The target is a HIT domain-containing protein from Gammaproteobacteria.

Target sequence: MEGNMPCQFCELANGRGSAHVIYQTKNICCFLDIDPINNGHTLIVPKKHALDTEELNQQIRLEVMDAVALLSKTIKACYRPDGISVMQNGGYFNDVSHYHMHVFPRYKNDGFSWIDRTSLVKNKNLAEEADALRKLINLNIAS

Starting binder sequence: MSKVERLMREFNRLYEELIEVKELLRASGGENNPELQAEIRAIYRAIKRVARALKDNGRDPYGEFQEVLAVMYQ

This is the structural model for those sequences.
């Protein structure tokens, strides 16, 4: 393995690969996940390389959410599921270092669920946490 | 052999297996073959497990080896 190939999600989103594309715009490409949670599992992938949500400009963020709505409607009509899940992973938890949003149908007992976990929260004072976050949010809005 | 070396060996083995099974699927004319498609999905999941273990040990296998993703999407 050479390790010098370009980002494959960039290639796929820009039509330089063999993804099963179902919808696209100037800025985004929607193609099927090759290891779906359930049939119809689709990825929304920006054509411009980005890692996380805050790296996307406003127009791309709007197109991503519009695509979520379109895919949800389409998947419901096609698969008649019990529900729709929408999710993304970032940082360490994103296996492919290129932003992508998952949209997929859900069924009762499909094996995809939250699990109960021991809490890792060290400070349980919600008022203090809220104050700290409000201050940082206000700084980020002003910048 | 270190843990990372063992994980890399398994990652490479799974990659070679993926190539082989995808070639078998293509040789069948690209027809719907649920047994081979299920085998490919099982290999994807095994690659994901080994990739996570490599990330736990300081590697980034998908970033380092984009050819794996290229083959997955062929």
């Amino acid at each position: 393995m050479e390790g010098n190939m370009p980002c494959q999600f960039c290639e796929l989103a820009n039509g330089r690969g063999s993804a099963h594309v179902i919808y696209q715009t100037k800025n985004i490409c929607c193609f099927l996940d090759i290891d779906p949670i359930n049939n119809g599992h689709t990825l929304i992938v920006p054509k411009k390389h980005a890692l996380d949500t805050e790296e996307l400009n406003q127009q791309i963020r709007l197109e991503v959410m519009d695509a979520v709505a379109l895919l949800s409607k389409t998947i419901k009509a096609c698969y008649r599921p019990d529900g729709i899940s929408v999710m993304q992973n970032g940082g360490y938890f994103n296996d492919v270092s290129h932003y992508h949003m998952h949209v997929f149908p859900r069924y009762k007992n499909d094996g995809f669920s939250w699990i109960d976990r021991t809490s890792l929260v060290k400070n349980k004072n919600l008022a203090e946490e809220a104050d700290a976050l409000r201050k940082l949010i206000n700084l980020n809005i002003a910048s | 052999m270190s843990k990372v070396e063992r994980l890399m060996r398994e990652f490479n083995r799974l990659y070679e297996e993926l190539i082989e099974v995808k070639e078998l699927l293509r040789a069948s004319g690209g027809e719907n073959n649920p047994e081979l498609q299920a085998e490919i999905r099982a290999i994807y999941r095994a690659i994901k497990r080994v990739a996570r273990a490599l990330k736990d040990n300081g590697r980034d296998p998908y970033g380092e080896f984009q050819e794996v993703l290229a083959v997955m999407y062929q």

Every structure here, and every gain, loss or lack of change in binding, is a computed estimate rather than a measurement.

Trial 1. What happens when E67H and Y73H enter the binder's third helix?

Prediction: The pair is predicted to weaken binding sharply, leaving no reliable placement on the target. In the parent sequence, Glu67 touches target Met1 and hydrogen-bonds to the Glu2 backbone, while Tyr73 nestles among target Phe9, Leu12, Ala19, Phe31 and Ile34. The smaller, more polar histidine may suit that hydrophobic patch poorly, though either mutation could be responsible.

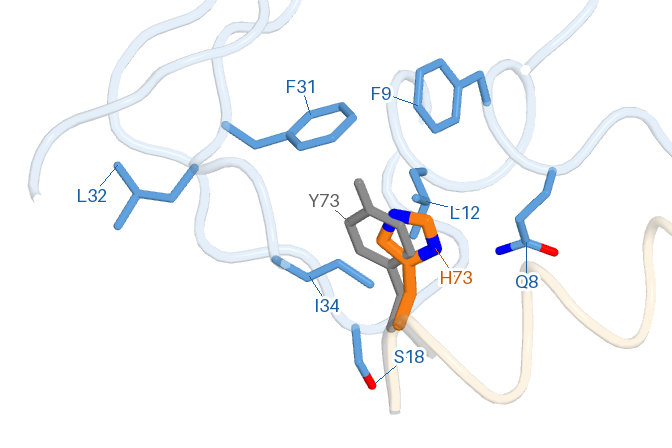
Y73H near target Phe9, Leu12, Phe31 and Ile34, with the old side chain gray, the new one orange and target residues blue. Here and below, any dashes link polar atoms that lie close in one sampled model; the description keeps to bonds found in a majority of the models.

Trial 2. How does the binder fare with F11Y in helix 1 and K55I in helix 2?

Prediction: By the model, it is far less likely to bind, and its position becomes uncertain. Phe11 rests against target Met1. Lys55 lies along target Tyr92 and hydrogen-bonds to the backbone of Tyr92 and Asn94. Isoleucine's side chain cannot make those bonds, which may matter more than the hydroxyl added at 11.

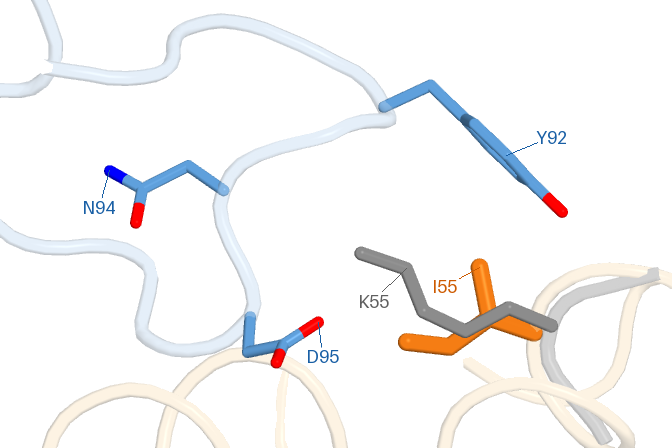
K55I, overlaid on the parent's pose, near target Tyr92, Asn94 and Asp95.

Trial 3. What do D56Y in helix 2 and E67Y in helix 3 do together?

Prediction: They are predicted to impair binding severely, with no dependable complex to inspect. Asp56 normally hydrogen-bonds to target Tyr92, and Glu67 meets the target's N-terminus. A bulky ring may be hard to accommodate at either site.

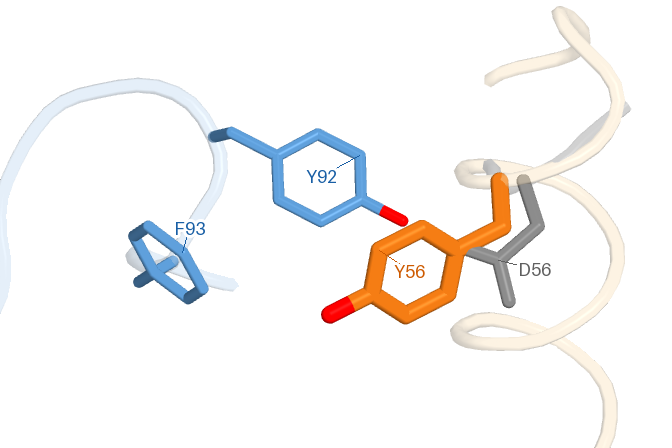
D56Y, overlaid on the parent's pose, near target Tyr92 and Phe93.

Trial 4. What follows from R26N in helix 1, G63N in helix 3 and Q74S at the C-terminus?

Prediction: The trio is predicted to strengthen binding and is carried into the parent sequence. Gly63 has no lasting target contact, whereas the new Asn63 hydrogen-bonds to target Ser97 and to the backbone of Asp95 and Ser97. An amide both donates and accepts hydrogen bonds, which suits an exposed loop. Position 26 stays off the interface and 74 still only grazes target Ser18, so Asn63 is a plausible but unproven source of the gain.

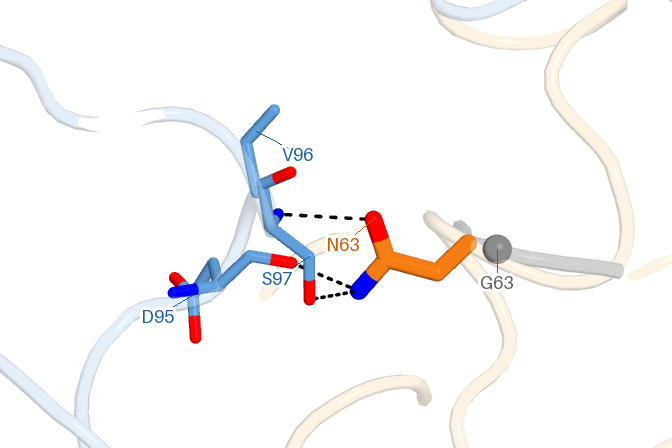
G63N near target Asp95, Val96 and Ser97.

Trial 5. What is the effect of R45Q and D56L in helix 2, with F65Y in helix 3?

Prediction: Modelled binding is essentially unchanged, and the parent sequence stays. Arg45's salt bridge to target Asp35 becomes a hydrogen bond from glutamine. Leu56 gives up the hydrogen bond to target Tyr92 and only brushes it, while binder Lys55 gains a backbone hydrogen bond there. Tyr65 touches target Met1 and Gly3 just as phenylalanine does. Neither the charge at 45 nor that at 56 seems essential, unless the effects cancel.

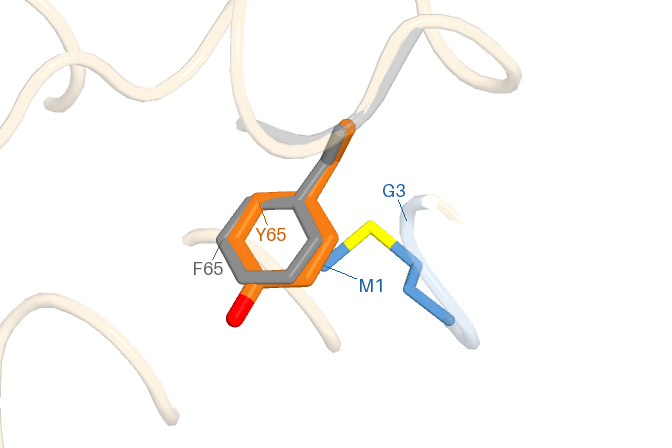
F65Y near target Met1 and Gly3.

Trial 6. How do K55P in helix 2 and Y73R in helix 3 affect the binder?

Prediction: Together they are predicted to weaken binding greatly, and the model cannot settle on a complex. Proline removes Lys55's reach to the target Tyr92 loop and tends to break helices. Arginine brings a charge to the hydrophobic patch that Tyr73 covers. Either could account for the loss.

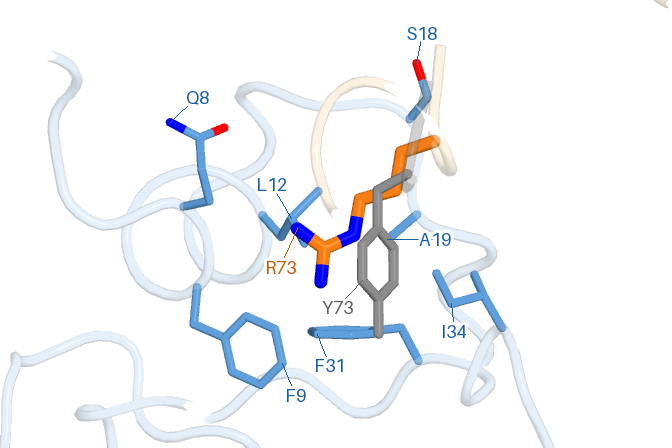
Y73R, overlaid on the parent's pose, near target Phe9, Leu12, Phe31 and Ile34.

Trial 7. What comes of E67Q and A70G, both in helix 3?

Prediction: This variant is much less likely to bind, by the model, and has no trustworthy placement. Glu67 touches target Met1 and bonds to the Glu2 and Gly3 backbone, and Ala70 sits against target Met5 and Gln8. Glutamine keeps glutamate's shape without its charge. Glycine removes a packing methyl group and loosens helices, making it a reasonable suspect.

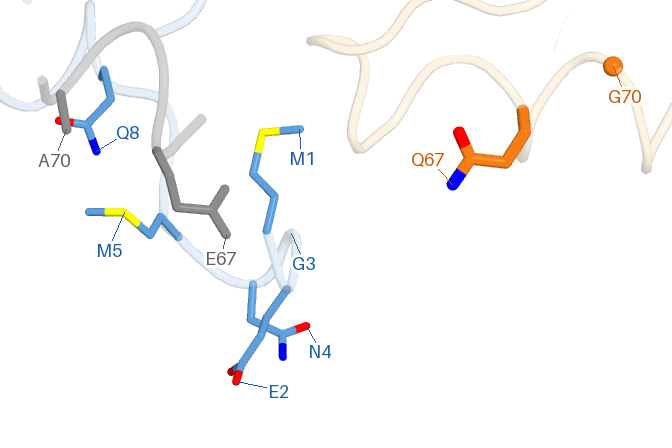
E67Q and A70G, overlaid on the parent's pose, near target Met1, Glu2, Met5 and Gln8.

Trial 8. What about F11W in helix 1, with Y62F and M72G in helix 3?

Prediction: The combination is predicted to impair binding heavily, leaving the arrangement unresolved. The original Phe11, Tyr62 and Met72 lie against target Met1, Asp95 and Ile34, respectively. The mutations enlarge a ring, remove a hydroxyl and delete a hydrophobic side chain, and their effects cannot be separated.

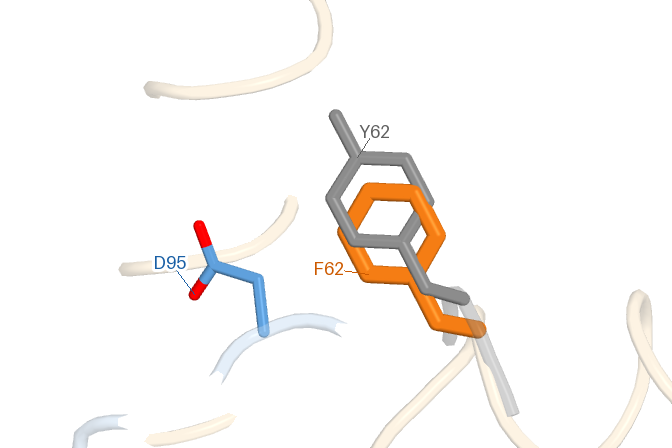
Y62F, overlaid on the parent's pose, near target Asp95.

Trial 9. How does helix 3 take N63E and Q66E?

Prediction: These mutations are predicted to weaken binding markedly, and the binder shifts. Glu63 loses asparagine's hydrogen bonds and only skims target Ser97. Gln66 spans target Met5 through Gln8 and bonds to the Gln8 backbone, but Glu66 keeps only Met5. Binder helix 1 lets go of target Met1, and new contacts with target Gln8, Asp35 and Asp95 do not compensate. Unlike amides, carboxylates cannot donate hydrogen bonds, and nearby target Asp95 may repel them.

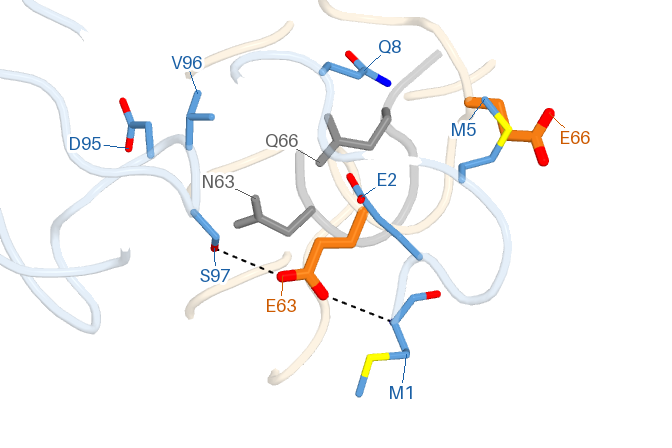
N63E and Q66E near target Met5, Gln8, Asp95 and Ser97.

Trial 10. What results from N12V in helix 1 and K55V in helix 2?

Prediction: Binding is far less likely, by the model, which finds no convincing fit. Asn12 touches target Met1, and Lys55 reaches the backbone of target Tyr92 and Asn94. Valine is short, nonpolar and a mediocre helix former. Position 55 again looks sensitive, though the second mutation clouds that reading.

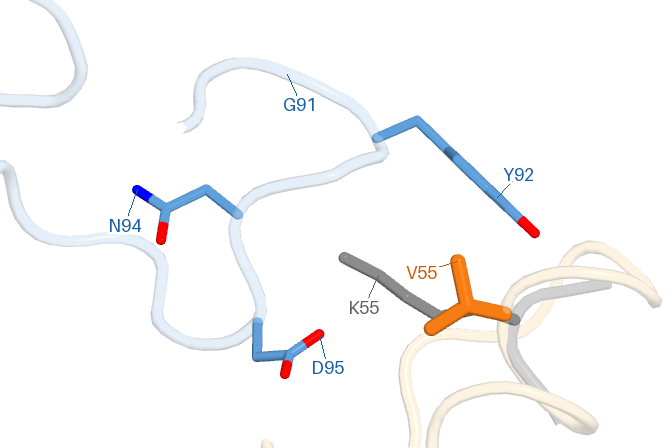
K55V, overlaid on the parent's pose, near target Tyr92, Asn94 and Asp95.

Trial 11. What does Y15M do in helix 1?

Prediction: It is predicted to impair binding drastically, and the binder's placement becomes doubtful. Tyr15 contacts only target Met1, which hardly explains so large an effect. Its ring may also brace the binder's own helices.

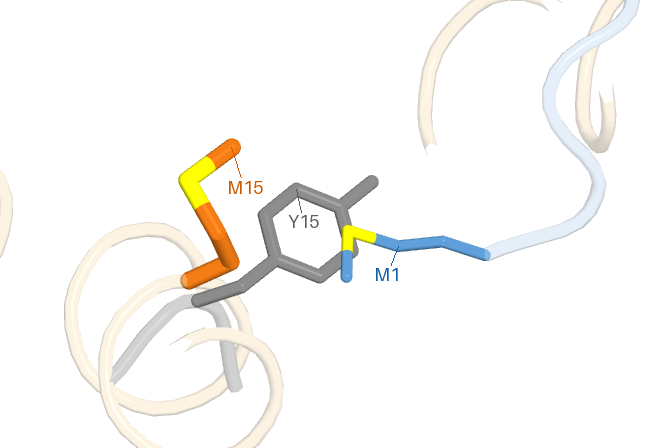
Y15M near target Met1, overlaid on the parent's pose.

Trial 12. What does Q66S do in helix 3?

Prediction: The mutation is predicted to weaken binding. Serine only grazes target Pro6 and Gln8, losing glutamine's broad packing and its bond to the Gln8 backbone. Binder Phe11, Asn12 and Tyr15 also leave target Met1, although Arg45 gains packing on target Asp35. Together with the glutamate variant, this suggests that 66 needs both length and an amide.

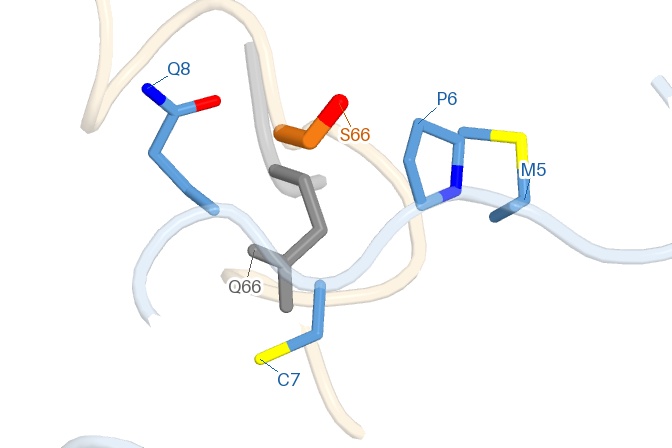
Q66S near target Met5, Pro6, Cys7 and Gln8.

Trial 13. How does the binder respond to I40V in helix 2?

Prediction: I40V is predicted to improve binding and joins the parent sequence. Neither side chain has a lasting target contact, so removing one methyl group presumably adjusts the binder's own packing. Binder Arg45, Tyr62 and Asn63 gain contacts with target Asp35, Ser97 and Asn4, respectively. Meanwhile Asn12 leaves target Met1 and Lys55 loses both backbone hydrogen bonds, so those bonds alone cannot explain the earlier losses at 55.

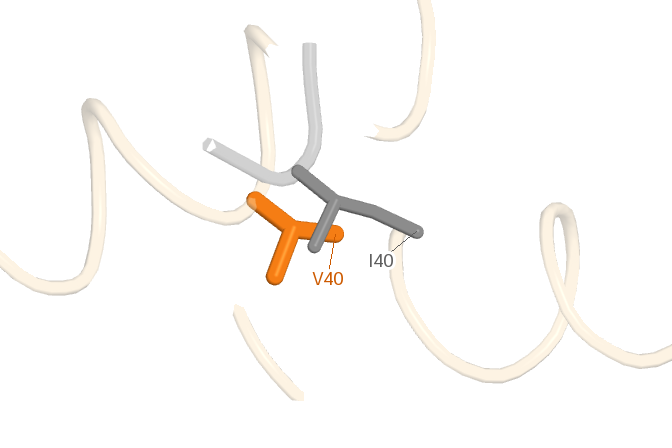
I40V, with no target residue close enough to be drawn.

Trial 14. What happens with K55M and D56F in helix 2, plus A70H in helix 3?

Prediction: The set is predicted to weaken binding severely, yielding no credible complex. Lys55 packs along target Tyr92, Asp56 hydrogen-bonds to it, and Ala70 sits against target Gln8. Leucine is tolerated at 56 in trial 5, so ring bulk at 56 or 70, or the lost charge at 55, seems likelier to blame than the missing hydrogen bond.

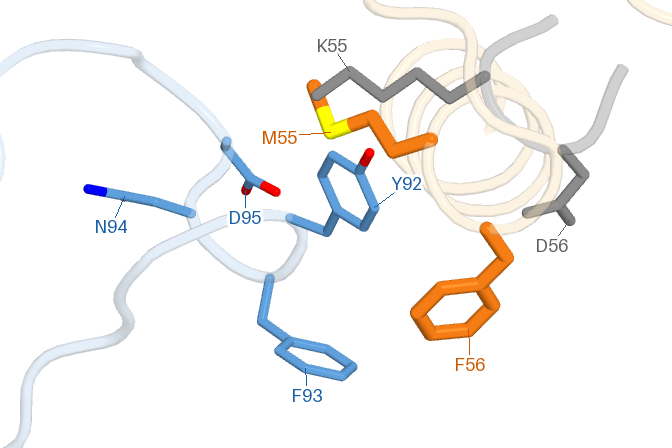
K55M and D56F near target Tyr92, Phe93, Asn94 and Asp95.

Trial 15. What is the result of F65M and E67M in helix 3?

Prediction: This variant is more likely to bind, by the model, and becomes the parent sequence. Phe65 leans on target Asp95, which Met65 only brushes. Met67 drops glutamate's contacts with target Met1 and Glu2 but keeps Met5, a natural partner for a flexible hydrophobic chain. Binder Arg41 and Lys55 gain hydrogen bonds to the backbone of target Ile34 and Tyr92, respectively, and Asp56 packs on Tyr92. Binder Arg45 and Lys48 lose contacts with target Asp35, and Asn63 with Asn4. The gain may reflect this resettling, and neither mutation can be credited alone.

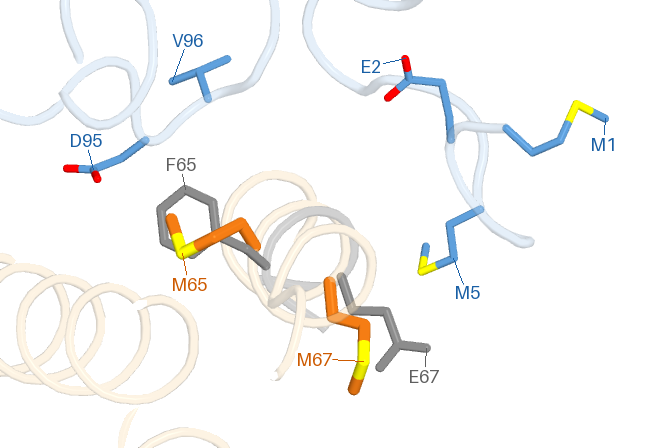
F65M and E67M near target Met1, Glu2, Met5 and Asp95.

Trial 16. What does L69V do in helix 3?

Prediction: It is predicted to impair binding greatly, and the binder moves. Leu69 bridges target Gln8, Phe9 and Val96, but the shorter valine misses Val96. Binder Arg41 also loses target Ile34 and Pro36, and Asp56 its packing on target Tyr92. Leucine's reach seems to help seat the whole interface.

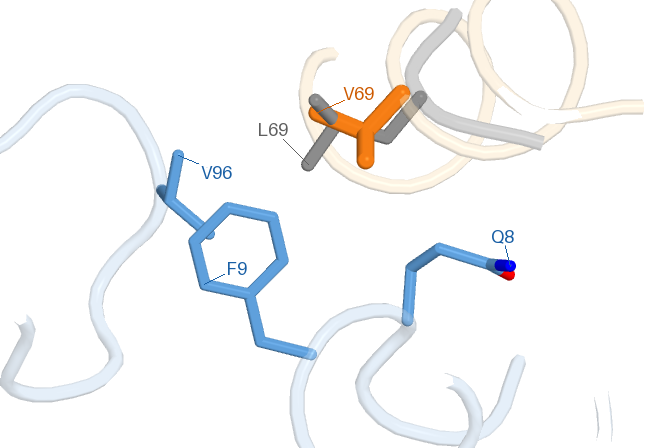
L69V near target Gln8, Phe9 and Val96.

The best design overall comes from trial 15. It carries R26N, I40V, G63N, F65M, E67M and Q74S, has a confidently modelled interface, and is predicted to bind far more strongly than the starting binder.

Final binder sequence: MSKVERLMREFNRLYEELIEVKELLNASGGENNPELQAEVRAIYRAIKRVARALKDNGRDPYNEMQMVLAVMYS

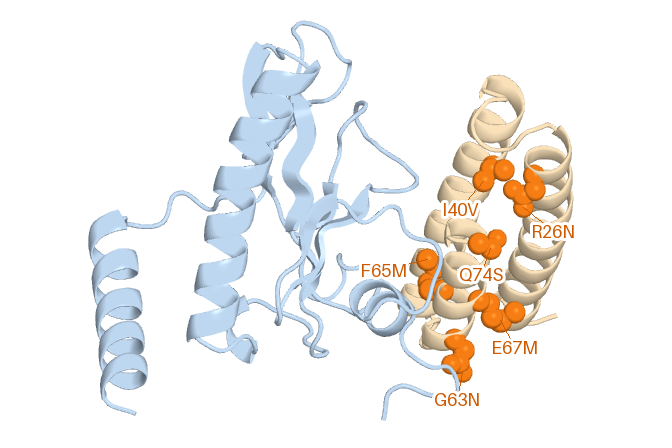
The final complex, with the target pale blue, the binder pale orange and side chains that differ from the start as orange spheres.

For this target, the predictions favor a third helix with hydrophobic side chains and well-placed amides. Single mutations support leucine at 69, reaching target Phe9 and Val96, and glutamine at 66, bonding to the target backbone at Gln8 and Val96. Combined mutations suggest keeping Tyr73 on the hydrophobic patch around target Phe31, Met72 on Ile34 and a small Ala70 against Gln8. In the final model, binder Tyr62, Asn63 and Met67 gather around target Met5.

Helix 2 supplies a polar flank, with binder Arg41 and Arg45 facing target Ile34 and Asp35, Arg52 pairing with Asp95, and Lys55 and Asp56 holding Tyr92. Positions 45 and 56 appear to allow some variation. Away from the final interface, the predictions favor Val40 and Tyr15.

They disfavor shortening 66 or 69. With less certainty, because these mutations come in groups, they also argue against acids at 63 and 66, glycine at 70 or 72, aromatic rings at 56, 67 or 70, and replacing Lys55 or Tyr73.